User: An aspartate sits on a strand of the target, 6-carboxy-5,6,7,8-tetrahydropterin synthase from Streptococcus, in a site it shares with histidines and a loop tyrosine. I want to understand how a 63-residue minibinder fits there.

The target sequence is MFLAPKEIKEPAGESLAYCSRRVMVSKEFTFDSAHHLFNYDGKCKAVHGHTYRLKIAVSGWFDERGISVDFGDIKQIYKEHLEPHLDHRYLNESFPYMNTTAENMVYWIFEQVAKHLPKEREIRVEYVHLCETPSSYAEFRRECLLDD

The starting binder is MTLAEFIQKILKLMKEFFKENGLSYEEKNAYMSAFAYLMEKFEKTDDDYEAVIEEFAEFLKSQ

In silico complex, binder last:
């Protein structure tokens, strides 16, 4: 016996079975930027560029659809609040008062995501991971907010 | 033009080049990693930002 694609049926009414645990989901992005760094050792670096890789990890309790955080919501935050400052941008212009080190950038990104993320169902950002090069990254984790 | 405007124009050319050629992460990273060398080369040879932009555009077309 075989199933035709049109014979697949959606469950009737009622709640669907789903996990009763907090689940983390993540989404990855890339962006290309140029910058120079203010030298803490008294040296200035010439303008240079990176292709950054960004991962945003978020968790929350499930809604009635079995979704903790919609990947589309994460994408919307990136498109509206991050990308205009980052992608194909001169970061010194986007951030005139901040040295655009990977450490400063990853913290700024974490703050922006936390600010714009829906708060229902205890939705929160767990970490942001920012690769400045293929072998070098900075990461900011929510636990670091609690570390005194 | 200002240095910031110059840099933005170079980034725009790179964006179009990356999109048109469907470059991988590694390929884009290689071009972005060479960014500083290109800027130093162009700055050392000529003060005319518009001429540097045109030369860079020709370089990208040769790829």
């Amino acid at each position: 016996m075989f199933l035709a694609p049109k014979e697949i049926k959606e469950p009737a009414g009622e709640s669907l079975a789903y996990c009763s645990r907090r689940v983390m989901v993540s989404k990855e992005f890339t962006f290309d930027s140029a910058h120079h760094l203010f030298n803490y050792d008294g040296k200035c670096k010439a303008v240079h560029g990176h292709t950054y890789r960004l991962k945003i990890a978020v968790s929350g309790w499930f809604d009635e659809r079995g979704i903790s955080v919609d990947f589309g919501d994460i994408k919307q935050i990136y498109k509206e609040h991050l990308e205009p400052h980052l992608d194909h941008r001169y970061l010194n212009e986007s951030f005139p008062y901040m040295n655009t080190t990977a450490e400063n950038m990853v913290y700024w990104i974490f703050e922006q995501v936390a600010k714009h993320l829906p708060k229902e169902r205890e939705i929160r950002v767990e970490y942001v991971h920012l690769c400045e090069t293929p072998s070098s990254y900075a990461e900011f984790r929510r636990e670091c907010l609690l570390d005194d | 033009m200002t240095l910031a405007e110059f840099i933005q124009k170079i980034l725009k050319l790179m964006k179009e080049f990356f999109k048109e050629n469907g470059l991988s992460y590694e390929e884009k990273n290689a071009y972005m990693s060479a960014f500083a060398y290109l800027m130093e080369k162009f700055e050392k040879t000529d003060d005319d930002y518009e001429a540097v932009i045109e030369e860079f555009a020709e370089f990208l077309k040769s790829q």

Model: All the structures and outcomes here come from computation, and none from experiment. That aspartate is the target's D32. The binder's first helix runs from the target's Y90, R89 and H88 toward it, while the second lies along the target's strands around H48 to R53. Each variant is compared with the parent sequence, meaning the best design up to that point.

User: What does K15L do in the binder's first helix?

Model: K15L is predicted to weaken binding sharply. The binder's lysine rests against the target's H88, and with leucine the complex has no reliable placement. The target's D87 is nearby, so the lysine's positive charge may suit this spot, although no salt bridge is modelled. The parent sequence keeps K15.

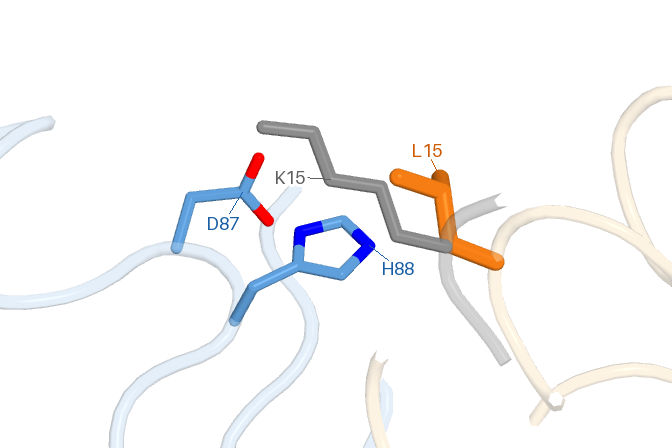
K15L near the target's D87 and H88, with the old side chain in gray, the new one in orange and target residues in blue. Each close-up shows one of several predicted models, with close polar atoms joined by dashes; the description keeps to bonds found in a majority of the models.

User: And A36K, in the second helix?

Model: A36K is expected to help. Alanine only grazes the target's V47 and H48, whereas lysine settles against H48. Its long chain probably spans a gap that a methyl group cannot, while leaving the charged tip access to water. This variant becomes the parent sequence.

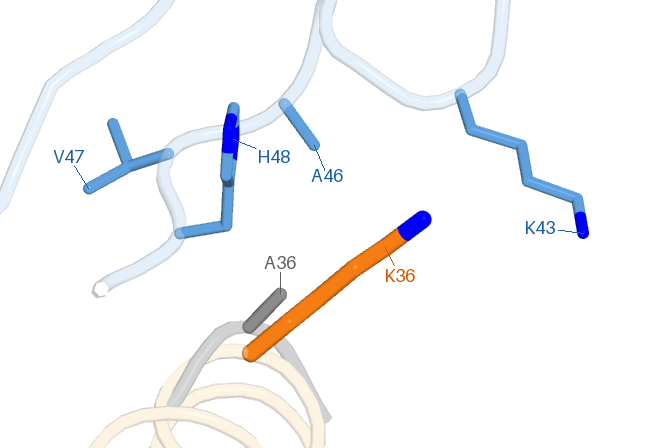
A36K with the target's K43, A46, V47 and H48.

User: How does D48L fare in the binder's loop?

Model: It ranks lower. Neither aspartate nor leucine makes lasting contact with the target, so the interface offers no explanation. The acidic side chain may suit the binder's own loop better than a greasy one does. D48 stays.

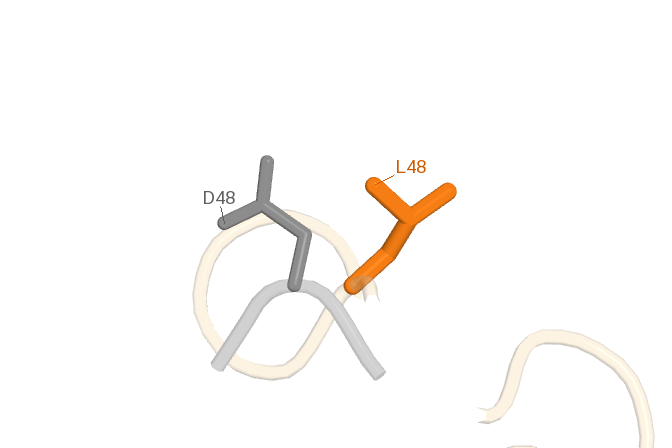
D48L, with no target residue close enough to draw.

User: What about I7V in the first helix?

Model: The modelled interaction gets weaker with I7V. Isoleucine touches both V47 and Y90 of the target, but valine, one carbon shorter, reaches only Y90. The binder's L11 also leaves Y90, its Q8 trades a hydrogen bond to the Y90 backbone for one to the target's E93, and its K28 gains contact with the target's T51. Isoleucine seems the better size for bridging this nonpolar patch, and it is retained.

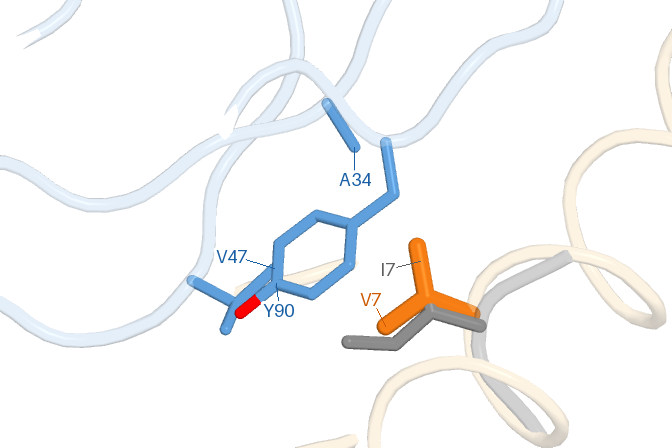
I7V with the target's A34, V47 and Y90.

User: What happens with K28H in the second helix?

Model: K28H is expected to hurt badly. The binder's lysine forms a salt bridge with the target's D32, and the histidine variant finds no dependable binding position. Histidine is shorter and mostly uncharged at neutral pH, so it probably cannot sustain that pairing. The mutation is dropped.

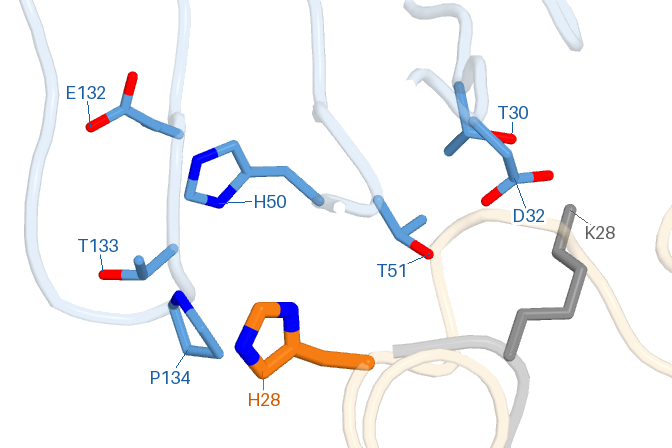
K28H laid onto the earlier design's pose, near the target's T30, D32, H50 and T51.

User: And E43Q, in the binder's loop?

Model: E43Q is predicted to strengthen binding. The contacts do not show why, since neither residue steadily touches the target. Removing a negative charge could affect the binder's own conformation or its longer-range electrostatics, but that is conjecture. The parent sequence now carries A36K/E43Q.

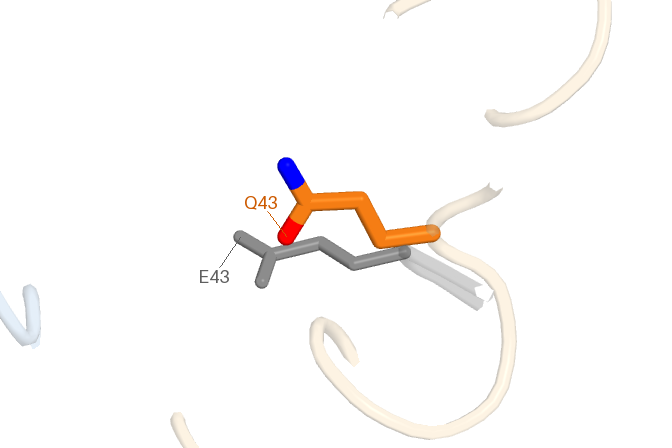
E43Q, with no target residue near enough to be shown.

User: What does Q8E do in the first helix?

Model: It ranks about level with the parent sequence. Glutamine lies against the target's R89 and hydrogen-bonds to the backbone of Y90. Glutamate keeps both and adds a salt bridge with R89 and packing against Y90. An exposed ion pair often gains little over contact with water, which may be why the additions make no clear difference. Q8 remains.

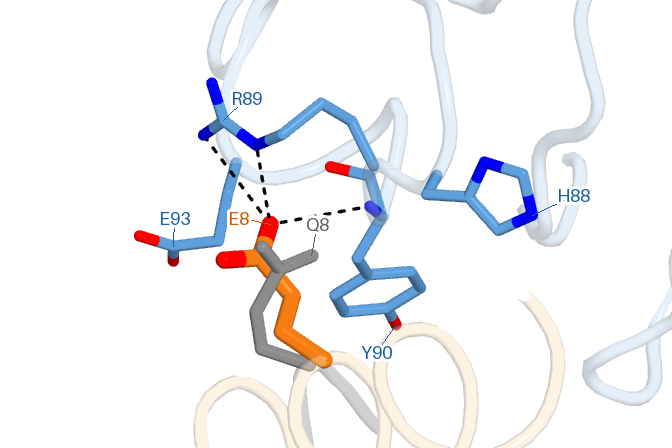
Q8E with the target's H88, R89, Y90 and E93.

User: Returning to position 36, how does K36S compare?

Model: K36S is predicted to weaken binding. In the parent sequence, lysine lies against the target's A46 and H48. Serine keeps H48 and hydrogen-bonds to the target's G49 backbone, but misses A46. Elsewhere, the binder's M39 gains the target's V47, its M32 loses the target's S33, and its Q8 loses the bond to Y90. With both alanine and serine trailing lysine, reach appears useful here, and K36 is kept.

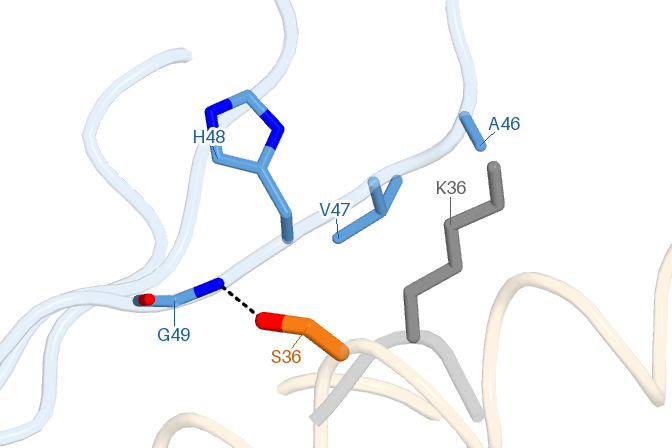
K36S with the target's A46, V47, H48 and G49.

User: What about A4R, near the start of the first helix?

Model: The modelled interaction gets much weaker. The binder's alanine sits against the target's Y90, whereas arginine gives that up to contact the target's E93 and form a salt bridge with it. The binder's K28 and M39 also pick up the target's T51 and V47, respectively. The new contacts do not account for the drop, though a long cationic side chain may fit poorly beside Y90. The parent sequence keeps A4.

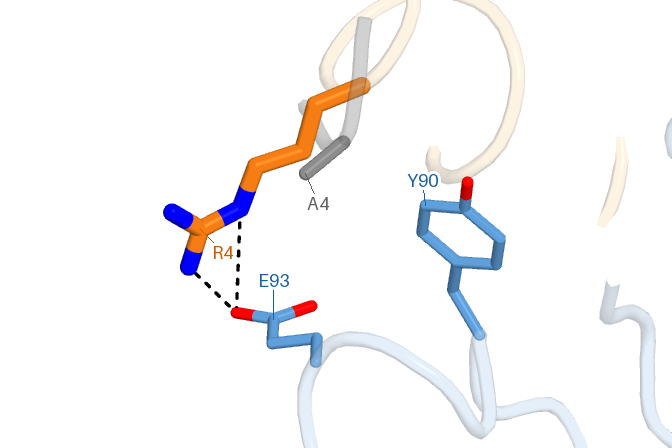
A4R with the target's Y90 and E93.

User: How does K28R fare?

Model: K28R ranks higher. Arginine preserves the salt bridge that lysine makes with the target's D32 and adds a hydrogen bond to the target's T30. Its broad guanidinium group offers hydrogen-bond donors in several directions, which plausibly lets it serve both neighbors on the strand. The parent sequence becomes K28R/A36K/E43Q.

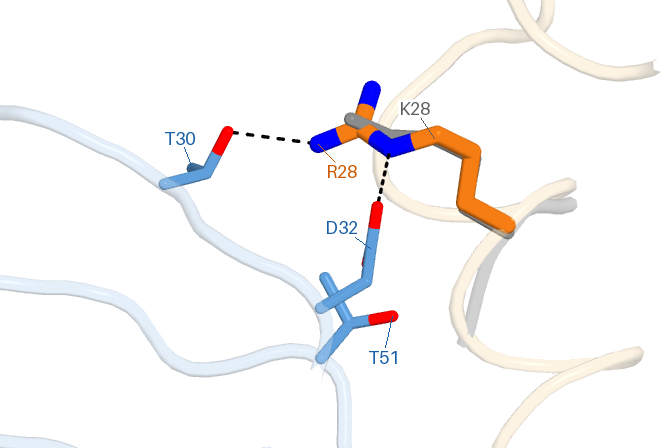
K28R with the target's T30, D32 and T51.

User: And F35Q, in the second helix?

Model: F35Q is predicted to weaken binding severely. The binder's phenylalanine nestles among the target's A34, V47, H48 and G49, and with glutamine no convincing docked arrangement emerges. A broad nonpolar ring probably covers this patch in a way a flexible, polar amide cannot. F35 stays.

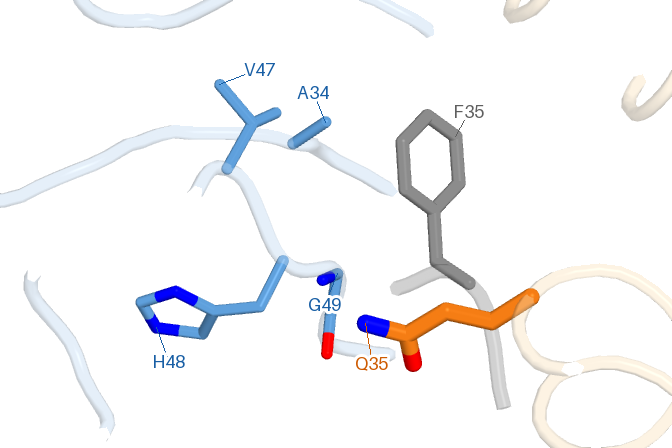
F35Q overlaid on the earlier design's pose, with the target's A34, V47, H48 and G49.

User: What does F18I do in the first helix?

Model: It is expected to hurt. The binder's phenylalanine presses against the target's D32, while isoleucine only brushes D32 and H88, and the binder's R28 gains contact with the target's T51. Both side chains are hydrophobic, so the ring's reach and flat shape are the likelier difference. The parent sequence retains F18.

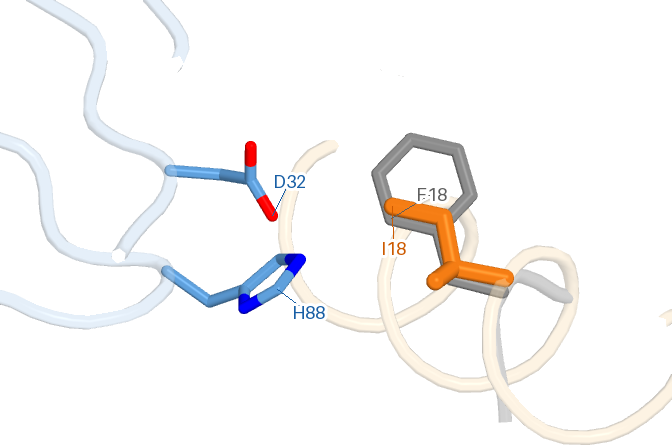
F18I with the target's D32 and H88.

User: What about K15F?

Model: K15F ranks lower. Phenylalanine still lies against the target's H88, as lysine does, so keeping that contact is not enough. Leucine and phenylalanine both remove the charge and both fall behind, which suggests that a cationic group is preferred near the target's D87. K15 is kept.

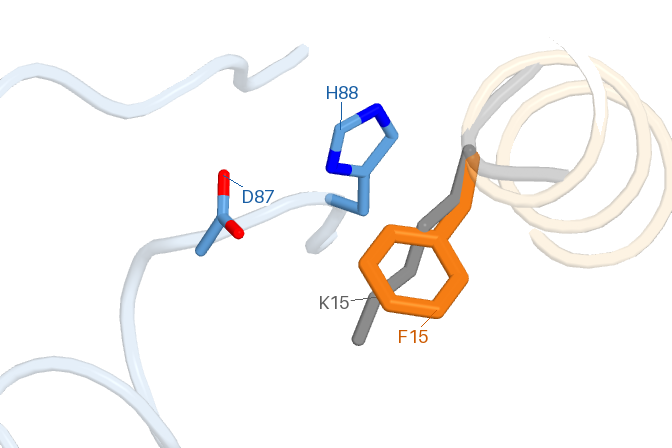
K15F with the target's D87 and H88.

User: How does N29Q compare, in the second helix?

Model: The modelled interaction is essentially unchanged. Both asparagine and glutamine sit against the target's T51 and keep a backbone hydrogen bond with it. The longer glutamine also reaches the target's P134, with no evident benefit. Either amide seems to fit, and the parent sequence stays with N29.

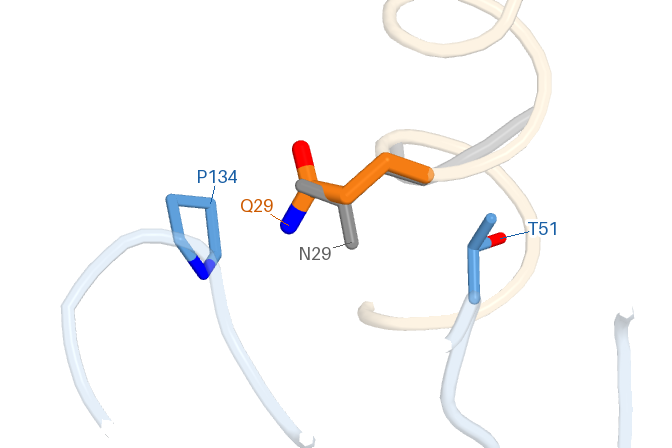
N29Q with the target's T51 and P134.

User: And Y25H, earlier in that helix?

Model: With Y25H the modelled interaction gets weaker. The binder's tyrosine lies across the target's T51 and R53. Histidine keeps T51 but exchanges R53 for the target's T30. The larger ring may be a better surface for the arginine side chain to rest on, so the exchange could be an uneven one. Y25 remains.

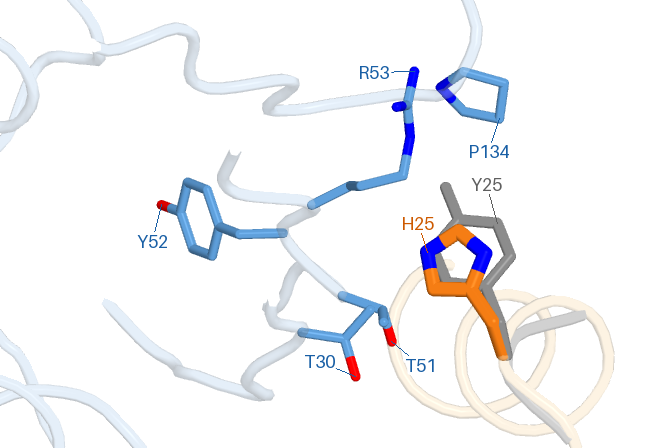
Y25H with the target's T30, T51, Y52, R53 and P134.

User: What happens with Q8N?

Model: Q8N leaves predicted binding about where it was. The shorter asparagine gives up glutamine's packing against the target's R89 and Y90, keeps the hydrogen bond to the Y90 backbone, and adds one to the target's E93. These changes may offset each other, or may simply matter little. The mutation is not carried forward.

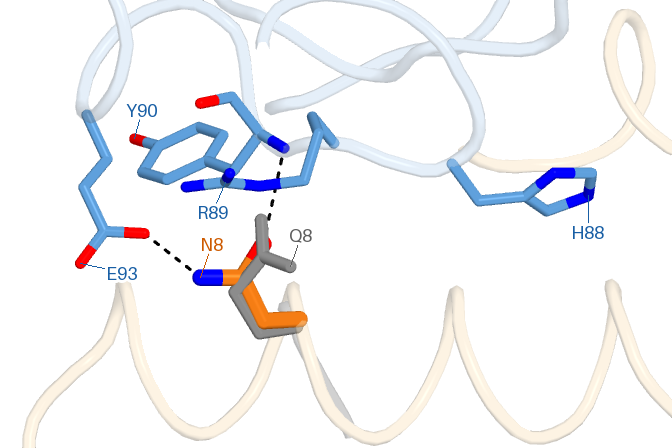
Q8N with the target's H88, R89, Y90 and E93.

User: What does R28M do?

Model: R28M ranks far lower. Arginine engages the target's T30 and D32, and with methionine the binder has no well-defined place on the target. Methionine is long and flexible but carries no charge. Alongside the lysine and histidine results, this points to a need for a positive charge that can reach D32. R28 stays.

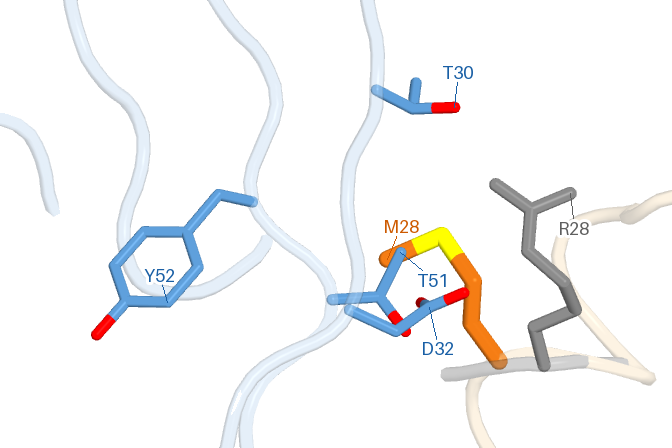
R28M superimposed on the earlier design's pose, with the target's T30, D32, T51 and Y52.

User: How does A4D fare?

Model: A4D is expected neither to help nor to hurt. Aspartate rests against the target's Y90 just as alanine does. The position therefore tolerates a charged residue, and arginine's trouble may lie in its length, its positive charge or its departure from Y90. The parent sequence keeps alanine.

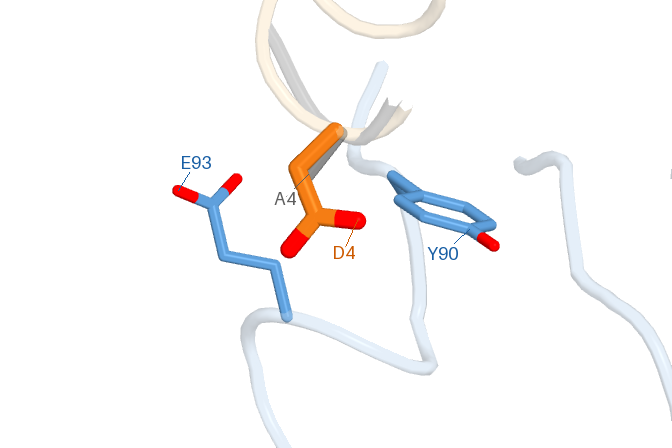
A4D with the target's Y90 and E93.

User: And Q8T?

Model: It ranks about the same as the parent sequence. Threonine only skims the target's Y90 and E93, without glutamine's packing on R89 and Y90 or its hydrogen bond to the Y90 backbone. Since glutamate, asparagine and threonine all perform much like glutamine, those contacts appear to contribute little. Q8 is retained.

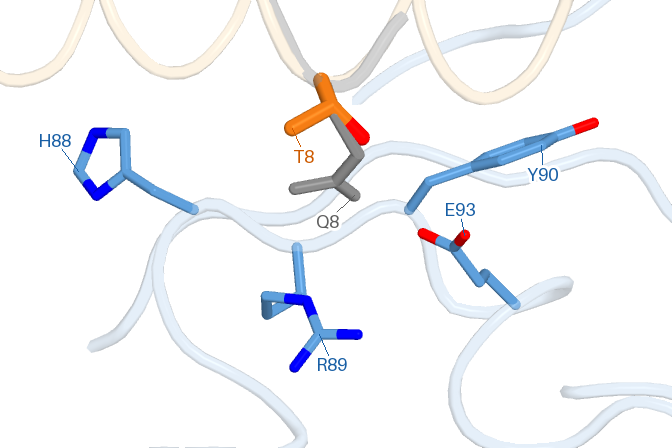
Q8T with the target's H88, R89, Y90 and E93.

User: Which design comes out best overall?

Model: The K28R/A36K/E43Q variant does. It ranks far higher than the starting binder, and its interface is predicted with confidence.

Its sequence is MTLAEFIQKILKLMKEFFKENGLSYEERNAYMSAFKYLMEKFQKTDDDYEAVIEEFAEFLKSQ

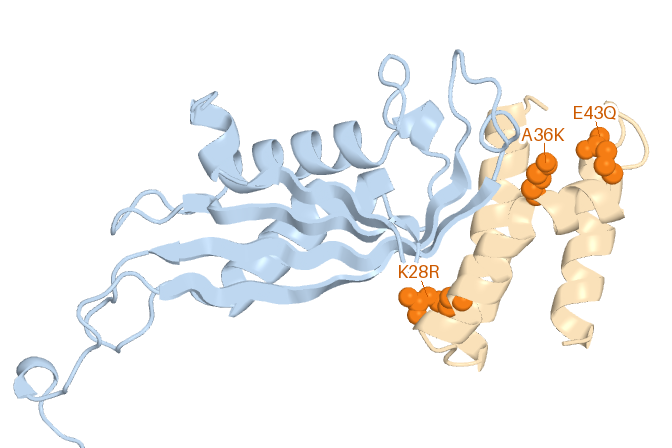
The whole final complex, with the target in pale blue, the binder in pale orange and the side chains that differ from the start as orange spheres.

User: So what does this target want from a binder?

Model: The predictions favor a long, positively charged side chain at binder position 28 to pair with the target's D32, preferably arginine, which also reaches T30. They favor phenylalanine at 35 over the target's A34 and V47 to G49, and lysine at 15 beside the target's H88. These three positions look the most critical, since substitutions at each can cost the binder its modelled placement.

Around them, the predictions prefer side chains with enough reach: isoleucine at 7 between the target's V47 and Y90, phenylalanine at 18 against D32, tyrosine at 25 across T51 and R53, and lysine at 36 along A46 and H48. The binder's L11 and M32 also contact several target residues, though no variant tests them. Position 8 accepts a range of polar residues, 29 takes either amide, and 4 takes alanine or aspartate. Away from the interface, glutamine at 43 and aspartate at 48 are favored for reasons the contacts do not reveal.

The changes to avoid, on these predictions, are removing the positive charge at 15 or 28, putting a polar amide at 35, shrinking the side chains at 7, 18, 25 or 36, and placing arginine at 4. An extra salt bridge on the target's R89 or E93 brings no predicted gain in these variants, so a new contact alone is not evidence of a better design.